Scientist: How does an antibody grip a site where strand backbone and greasy side chains lie among charged groups, beside a helix? Burying such a surface means replacing the water around its polar atoms.

The target is a bacterial DUF503 domain-containing protein: MVIGALLVDIHLPESCSLKAKRQHLRRLKDRLRNKLNVSIAEVGNNQLWQRTTVGICMIANEKRFVNQVLSKAVKQISEENGIVILDYSMEFF

The starting antibody Fv is: VH: QVQLVQSGAEVKKPGASVKVSCKAFGYTFTDHVIHWVRQAPGQGLEWVGWILPGNGKKRYAQKFQGRVTMTRDTSISTAYMELSRLRSDDTAVYYCARGKGLALDRSLSWGQGTMVTVSS VL: DIQMTQSPSSVSASVGDRVTIACQASQYISKDLNWYQQRPGKAPQLLIYKASTLQSGVPSRFSGSGSGTDFTLTINSLQPEDFATYYCQQGYNDLLTFGGGTKLEIK

Computed backbone of the complex, before any changes:
Amino acid sequence: MVIGALLVDIHLPESCSLKAKRQHLRRLKDRLRNKLNVSIAEVGNNQLWQRTTVGICMIANEKRFVNQVLSKAVKQISEENGIVILDYSMEFF
Amino acid sequence: QVQLVQSGAEVKKPGASVKVSCKAFGYTFTDHVIHWVRQAPGQGLEWVGWILPGNGKKRYAQKFQGRVTMTRDTSISTAYMELSRLRSDDTAVYYCARGKGLALDRSLSWGQGTMVTVSS
Amino acid sequence: DIQMTQSPSSVSASVGDRVTIACQASQYISKDLNWYQQRPGKAPQLLIYKASTLQSGVPSRFSGSGSGTDFTLTINSLQPEDFATYYCQQGYNDLLTFGGGTKLEIK
């Protein structure tokens, strides 16, 4: 049994309000949940208009599979219009 | 093994342009940002900009807006930095470095550097 | 652009000394500050990220602190290999900025 955790530091350079950021993040989180078997939440920088930290996790039998799914999440976030990944980290338990 | 290999040293006259290349090995070129950082002799590090090869997203430091162009050729896994209207104070070693997101990748060495000398 | 100001620009010290280097951001950058060491003739190497987290393989005599706009790199009990130039770098937005550097020289 392997648990994977992914933290993603995100910059939204064109976000002009907390409302705009939260609407964008809601759509991103829903898209990720629909395409990948992951749990996802905003876990940091919640009050900043142009920053957020998103936490993503999943559980499966093999580390390689968990790594592949979390890597797809990183790629999908990196391709999202209007955001840039500043940094990310993965841990496996 | 991940590696960044840069083009050779260049000597240019003021007013000319230079194009430095950075060829990537050992990873999916389109998935990682390439940063360009320069260092004039005896001076500090100066970030020039970044490009994400997969979609061409990029940012330049304000100092270089209008003079720098960053491009890539994904078919040969190569990033380019072109600097125009060169001045003597553009003399520097130019480095490329891979990002993990925009963070400089903590596990990797930078490219070997490309010396660009601008002299009359 | 976020400007990063390092002080001092140079410092002379002896083996065994404690040295403190300061870095100040022109605006709030949370803990998104990295420290690099550059030995002569070499590319910079990461020492500390997120203000206080040591990169793997970095000796515990290095430590970082700070948040917001004011940050400090401390080197306890200097060793001969620590004589190098040190740079801070902000990672708060999509425009990376280095400090001017602090050259640490043998007294």
């Amino acid at each position: 049994m392997v648990i994977g955790a992914l933290l993603v530091d995100i910059h939204l350079p064109e976000s002009c309000s907390l409302k705009a950021k939260r609407q964008h993040l809601r759509r991103l989180k829903d898209r990720l949940r629909n395409k990948l078997n992951v749990s996802i939440a905003e876990v940091g920088n919640n009050q900043l208009w142009q920053r957020t930290t998103v936490g993503i996790c999943m559980i499966a039998n093999e580390k390689r599979f968990v790594n592949q799914v979390l890597s797809k999440a990183v790629k999908q976030i990196s391709e999202e219009n209007g955001i840039v990944i500043l940094d990310y980290s993965m841990e496996f338990f | 093994q991940v590696q960044l290999v840069q083009s050779g040293a260049e000597v240019k006259k003021p007013g000319a342009s230079v194009k430095v290349s950075c060829k990537a090995f050992g990873y999916t070129f389109t998935d990682h940002v390439i940063h360009w950082v320069r260092q004039a002799p005896g001076q500090g590090l100066e970030w020039v900009g970044w490009i994400l090869p997969g979609n061409g997203k990029k940012r330049y430091a304000q100092k270089f807006q209008g003079r720098v162009t960053m491009t890539r050729d994904t078919s040969i896994s190569t990033a380019y930095m072109e600097l125009s209207r060169l001045r003597s104070d553009d003399t520097a070693v130019y480095y490329c470095a891979r990002g993990k997101g925009l963070a400089l990748d903590r596990s990797l060495s930078w490219g070997q550097g490309t010396m660009v000398t601008v002299s009359s | 652009d976020i400007q990063m100001t390092q002080s001092p620009s140079s410092v002379s010290a002896s083996v065994g000394d404690r040295v403190t280097i300061a870095c100040q951001a022109s605006q709030y950058i949370s803990k998104d500050l990295n420290w690099y060491q550059q030995r002569p003739g070499k590319a910079p190497q990461l020492l500390i990220y997120k203000a206080s987290t040591l990169q793997s393989g970095v000796p515990s005599r290095f430590s970082g602190s700070g948040s917001g706009t004011d940050f400090t790199l401390t080197i306890n009990s200097l060793q001969p290999e620590d004589f190098a130039t040190y740079y801070c770098q902000q990672g708060y937005n999509d425009l990376l900025t280095f400090g001017g550097g602090t050259k640490l020289e043998i007294k």

Colleague: We can follow it swap by swap, calling the antibody's heavy and light chains HC and LC and numbering each chain sequentially. Every structure and outcome here is a computed estimate of the interface, untested by experiment.

Scientist: With the start as the running best, what do HC p.Lys100Pro and LC p.Asp32Leu do?

Colleague: They are predicted to destabilize the complex greatly. HC Lys100 rests against target Tyr88, while LC Asp32 pairs with target Arg51 but lies near the like-charged Asp9. The mutant cannot be placed reliably. Proline may distort the loop and leucine cannot form a salt bridge, so either could be responsible.

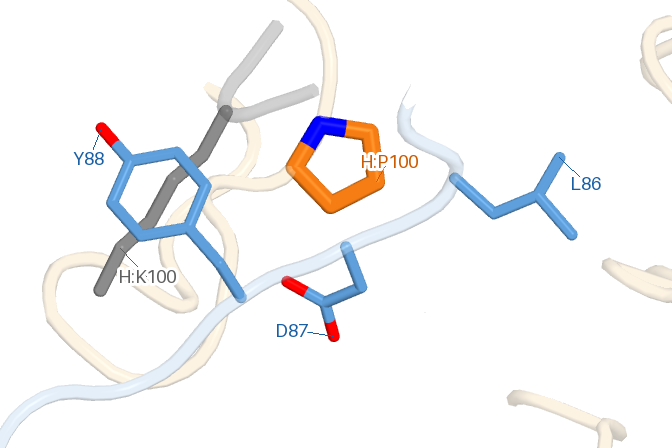
HC p.Lys100Pro overlaid on the earlier pose, with the old side chain gray, the new one orange, and target Leu86, Asp87 and Tyr88 blue. Throughout, dashed lines are the polar contacts of just the one model drawn; the description keeps to bonds found in a majority of the models.

Scientist: What about HC p.His32Leu with HC p.Lys57Phe?

Colleague: That mutant is far less likely to bind, by the model. HC His32 only grazes target Tyr88, but HC Lys57 hydrogen-bonds to the target backbone at Glu80 and Ile83. Phenylalanine cannot donate those bonds, a plausible cost, although the new geometry is uncertain.

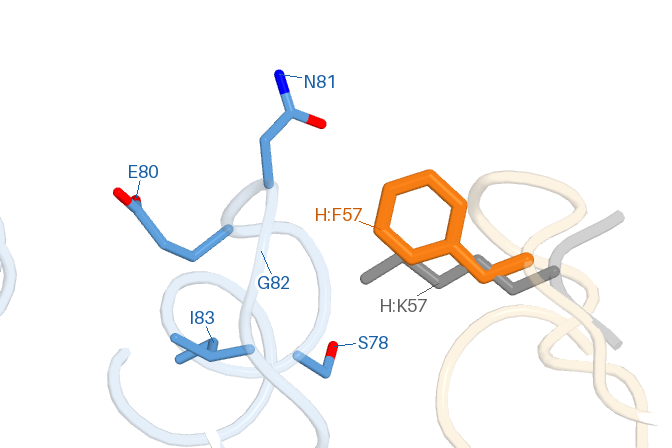
HC p.Lys57Phe near target Ser78, Glu80 and Ile83.

Scientist: And HC p.Lys100Asn with HC p.Leu108Gly?

Colleague: This pair is predicted to stabilize the complex greatly, and the mutant becomes the running best. HC Asn100 keeps the contact with target Tyr88 and adds hydrogen bonds to Asp87, Tyr88 and the Tyr88 backbone. A short amide seems to suit these polar groups. HC position 108 has no lasting target contact before or after, but glycine could contribute through loop shape.

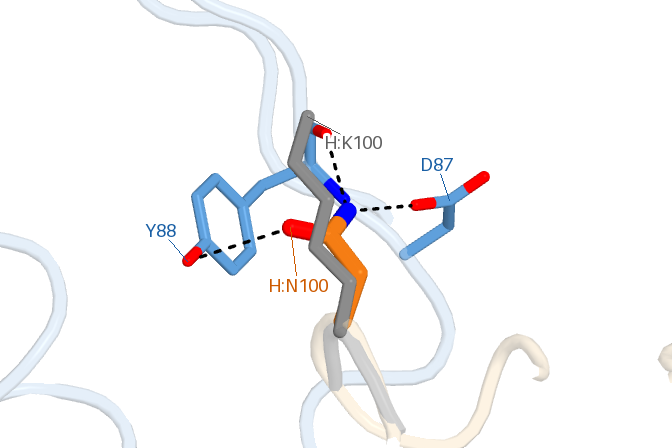
HC p.Lys100Asn beside target Asp87 and Tyr88.

Scientist: How do HC p.Asn100Ala and LC p.Gly91Trp fare on that background?

Colleague: By the model, binding becomes much less likely. Alanine lacks the amide that bonds to target Asp87 and Tyr88, and tryptophan adds bulk where LC Gly91 just brushes target Leu86. Without a dependable structure, lost bonds and crowding both remain guesses.

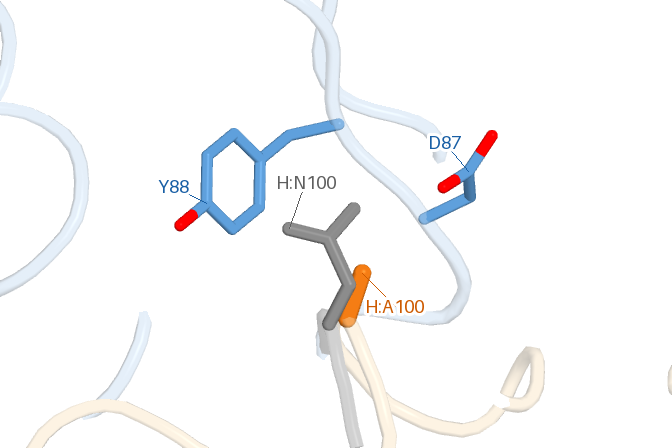
HC p.Asn100Ala with target Asp87 and Tyr88.

Scientist: What comes of HC p.Gly101Leu plus HC p.Arg106Tyr?

Colleague: A large destabilization is predicted. HC Gly101 skims target Ile85, Leu86 and Tyr88, and HC Arg106 forms a salt bridge with target Asp87. No clear arrangement emerges afterward. Leucine may not fit there, and tyrosine gives up the positive charge.

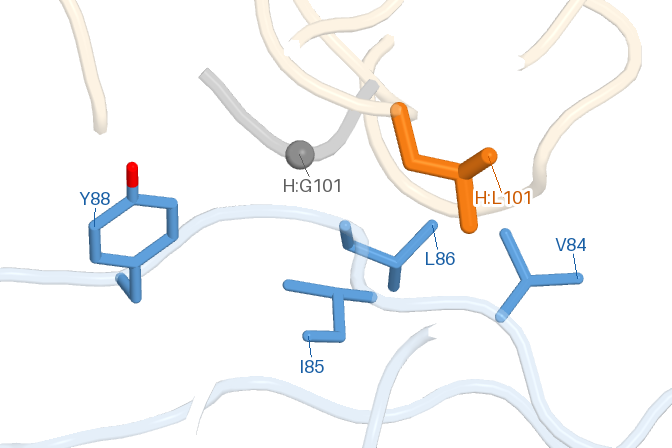
HC p.Gly101Leu overlaid on the earlier pose, by target Val84, Ile85, Leu86 and Tyr88.

Scientist: Suppose the swaps are LC p.Asp32Leu and LC p.Asn93Ile?

Colleague: The model makes that mutant far less likely to bind. In the running best, LC Asp32 pairs with target Arg51 and LC Asn93 leans on target His11. The new contacts are unresolved, but pure hydrocarbon side chains may be poor partners for this polar patch.

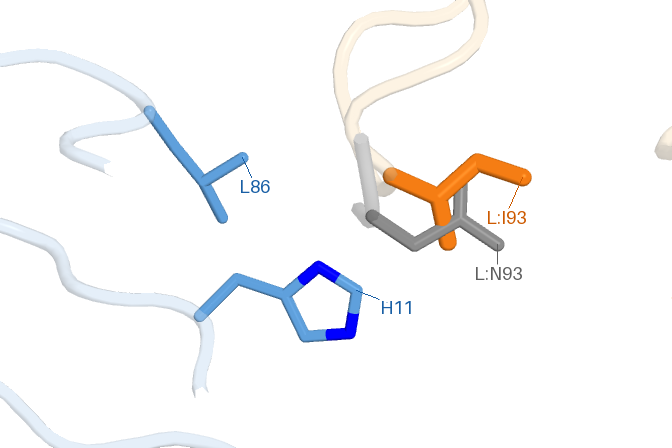
LC p.Asn93Ile near target His11 and Leu86.

Scientist: What about HC p.Asn100Arg with LC p.Asn93Asp?

Colleague: They are predicted to destabilize the complex. HC Arg100 forms a salt bridge with target Asp87 and still lies against Tyr88 and bonds to its backbone, but loses the bond to its side chain. LC Asp93 only brushes target His11 and Leu86, where asparagine sits against His11. The new charge pair apparently fails to repay these losses.

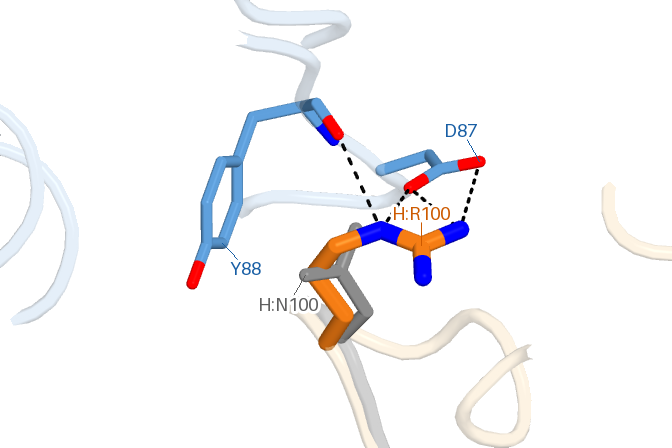
HC p.Asn100Arg beside target Asp87 and Tyr88.

Scientist: And HC p.Lys57His with LC p.Gly91Trp?

Colleague: Binding is much less likely, by the model, and no trustworthy placement results. Histidine may be too short to reach the target backbone at Glu80 and Ile83 as lysine does. Tryptophan may again crowd target Leu86, though neither swap is isolated.

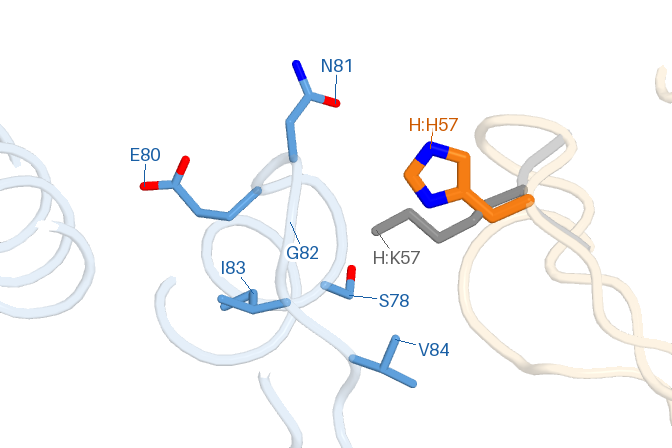
HC p.Lys57His near target Ser78, Glu80, Ile83 and Val84.

Scientist: How about HC p.Leu102Met and HC p.Arg106His?

Colleague: The prediction is a strongly destabilized complex. HC Leu102 nestles against target Val84 and Leu86 and pairs its backbone with Ile85 and Leu86. The mutant's position is unclear. Flexible methionine might fit less snugly, and mostly neutral histidine is probably a poor replacement in the salt bridge to target Asp87.

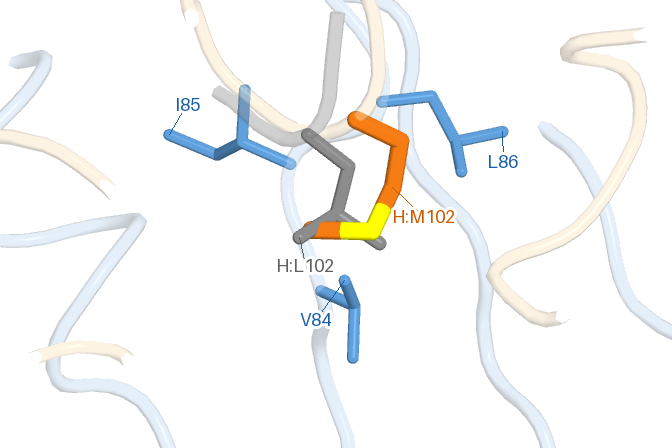
HC p.Leu102Met with target Val84, Ile85 and Leu86.

Scientist: What do HC p.His32Tyr and HC p.Ala103Ile give?

Colleague: A mutant far less likely to bind, by the model. HC position 32 grazes target Tyr88 either way. HC Ile103 keeps the backbone bond to target Leu86 but loses alanine's contact with Asp87. Elsewhere, HC Asp31 loses its salt bridge to target Lys75, and HC Asn100 a hydrogen bond to target Tyr88, suggesting that added bulk displaces neighbors.

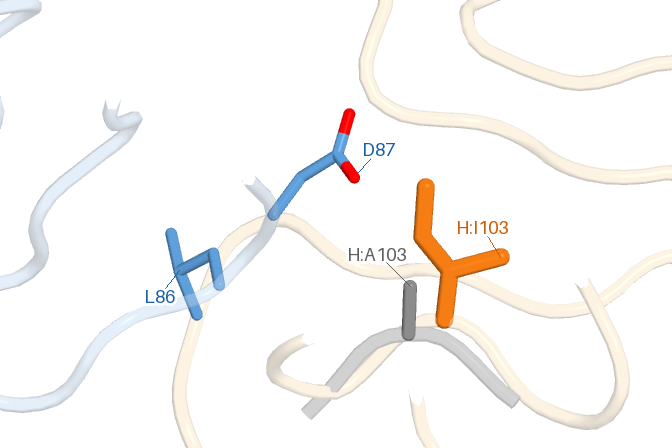
HC p.Ala103Ile beside target Leu86 and Asp87.

Scientist: And HC p.Asp31Glu with HC p.Asn100Pro?

Colleague: These are predicted to destabilize the complex severely, leaving its geometry in doubt. Glutamate keeps the charge that pairs with target Lys75 but changes its reach. Proline cannot reproduce asparagine's bonds to target Asp87 and Tyr88, and may bend the loop.

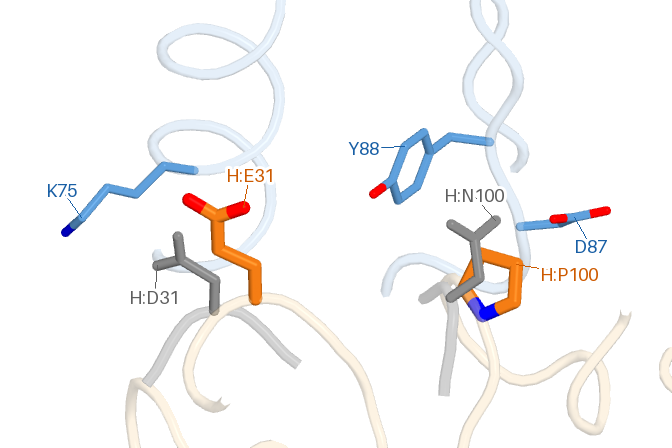
HC p.Asn100Pro and HC p.Asp31Glu with target Lys75, Asp87 and Tyr88.

Scientist: What happens with HC p.Ser107Met and LC p.Asp32Tyr?

Colleague: This mutant is more likely to bind, by the model, and becomes the running best. LC Tyr32 trades the salt bridge with target Arg51 for a hydrogen bond to Asp9 and packing against Asp9, Leu86 and Asp87. A ring with a hydroxyl plausibly suits that mixed surface. HC position 107 makes no persistent target contact in either form, though it may act indirectly.

The HC CDR3 loop also appears to slide. HC Leu102 now meets Val74, Lys75 and Ser78 on the target helix, HC Leu104 and Asp105 pair with the target strand, and HC Asn100 loses its hydrogen bonds to the target.

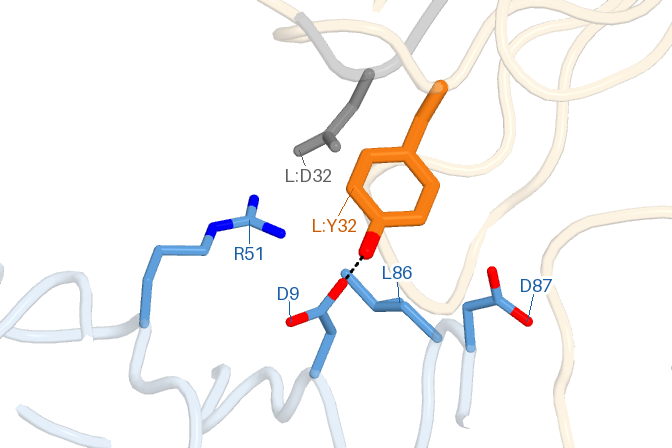
LC p.Asp32Tyr among target Asp9, Arg51, Leu86 and Asp87.

Scientist: From there, what about HC p.Asn100Tyr and HC p.Leu104Trp?

Colleague: They are predicted to destabilize the complex greatly. HC position 100 remains marginal to the interface. Like leucine, HC Trp104 touches target Val84 and pairs with the Ile85 backbone, where it adds a hydrogen bond. HC Trp50 loses target Val84, while HC Leu52 gains packing with target Ser78 and LC Lys50 with target Asp87. These mixed changes don't readily explain so large a drop.

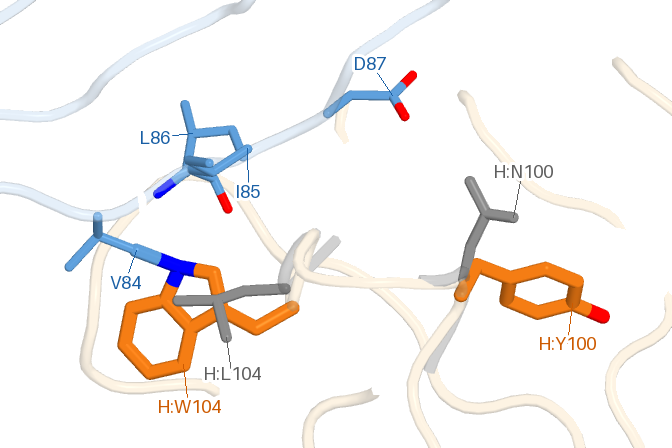
HC p.Leu104Trp and HC p.Asn100Tyr with target Val84, Ile85, Leu86 and Asp87.

Scientist: How do HC p.Ala103His and LC p.Asp94His compare?

Colleague: The model rates binding far less likely. HC Ala103 now tucks against target Asp87 and Tyr88, and LC Asp94 against target Val84. The larger rings may not fit, but there is no reliable structure to show it.

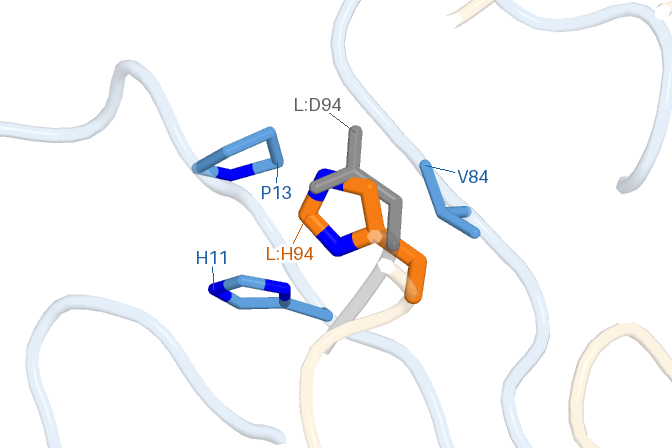
LC p.Asp94His near target His11, Pro13 and Val84.

Scientist: And HC p.Asp105Ile with LC p.Asp94Ile?

Colleague: Strong destabilization is predicted. HC Ile105 removes a like charge near target Asp87 while keeping the backbone bond to Leu86 and contact with both residues. LC Ile94 still meets target Val84. However, HC Arg106 loses its salt bridge to target Asp87, HC Leu102 its backbone bond to target Tyr88, and LC Tyr32 its contact with target Leu86. One or both aspartates may help position the loops.

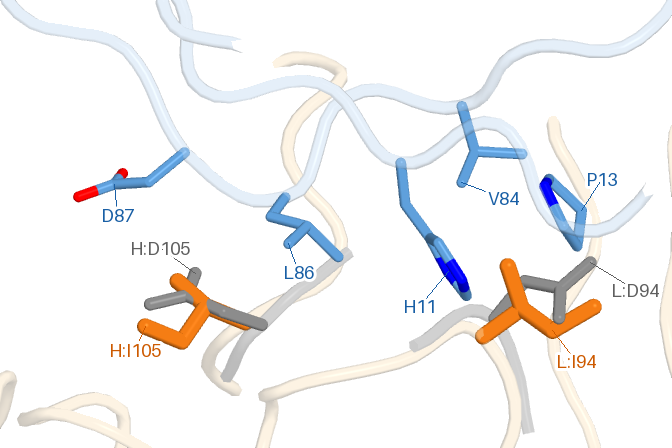
HC p.Asp105Ile and LC p.Asp94Ile with target His11, Val84, Leu86 and Asp87.

Scientist: What do HC p.Ala103Trp and LC p.Gly91Phe do?

Colleague: They make binding much less likely, by the model. HC Trp103 adds target Val74 and Ile85 to alanine's contacts, while LC Phe91, like glycine, only skims target Leu86, and now Asp87 too. LC Lys50 gains packing with target Asp87, and LC Asp94 a backbone bond to target His11. Yet the links from HC Leu102 to target Tyr88 and HC Arg106 to target Asp87 disappear, as does the packing of HC Asp105 against target Leu86. Extra bulk seems to displace more useful interactions.

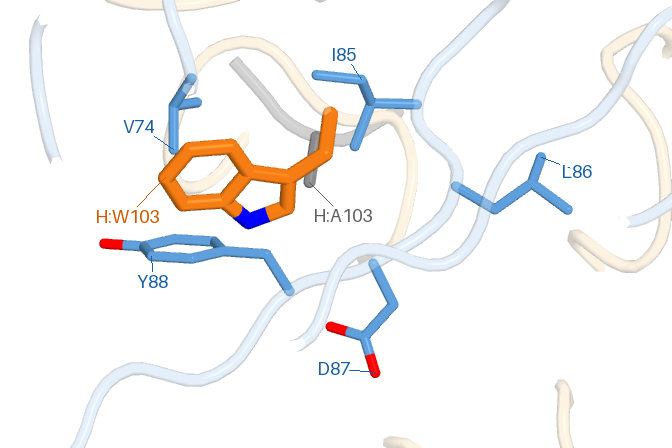
HC p.Ala103Trp among target Val74, Ile85, Leu86, Asp87 and Tyr88.

Scientist: Which design comes out best overall?

Colleague: The one carrying HC p.Lys100Asn, HC p.Ser107Met, HC p.Leu108Gly and LC p.Asp32Tyr, which by the model is far more likely to bind than the start.

Its sequence is: VH: QVQLVQSGAEVKKPGASVKVSCKAFGYTFTDHVIHWVRQAPGQGLEWVGWILPGNGKKRYAQKFQGRVTMTRDTSISTAYMELSRLRSDDTAVYYCARGNGLALDRMGSWGQGTMVTVSS VL: DIQMTQSPSSVSASVGDRVTIACQASQYISKYLNWYQQRPGKAPQLLIYKASTLQSGVPSRFSGSGSGTDFTLTINSLQPEDFATYYCQQGYNDLLTFGGGTKLEIK

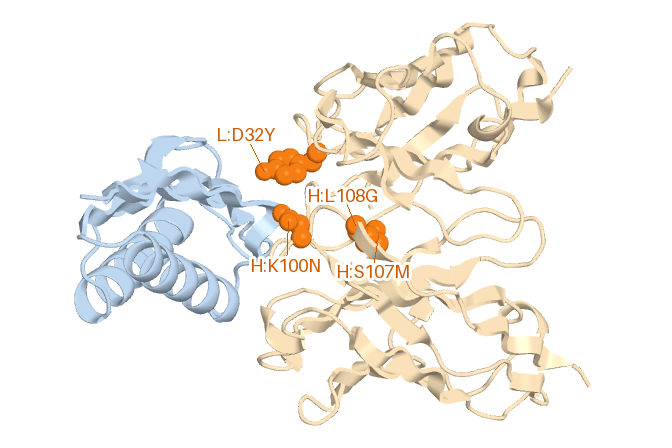
The whole final complex, with the target pale blue, the binder pale orange and side chains that differ from the start as orange spheres.

Scientist: So what does this target want from a binder?

Colleague: The predictions favor backbone pairing with target Ile85 and Leu86, supplied by HC Leu104 and Asp105, with aliphatic HC Leu102 against the helix and HC Trp50 on target Val84. Around that core they favor positive HC Arg106 and LC Lys50 at target Asp87, a long donor such as HC Lys57 for the target backbone around Glu80, and tyrosines at LC 32 and 92, facing target Asp9 and Arg51 respectively. Asparagine fares best of the residues seen at HC 100, although its hydrogen bonds do not persist.

They disfavor bulk at HC 101, 103 and 104 or LC 91, proline at HC 100, and greasy replacements for the polar rim. Because the swaps come in pairs, each preference is an inference, but overall the predictions favor preserving the hydrogen bonds and charge pairing along the target strand over simply covering more surface.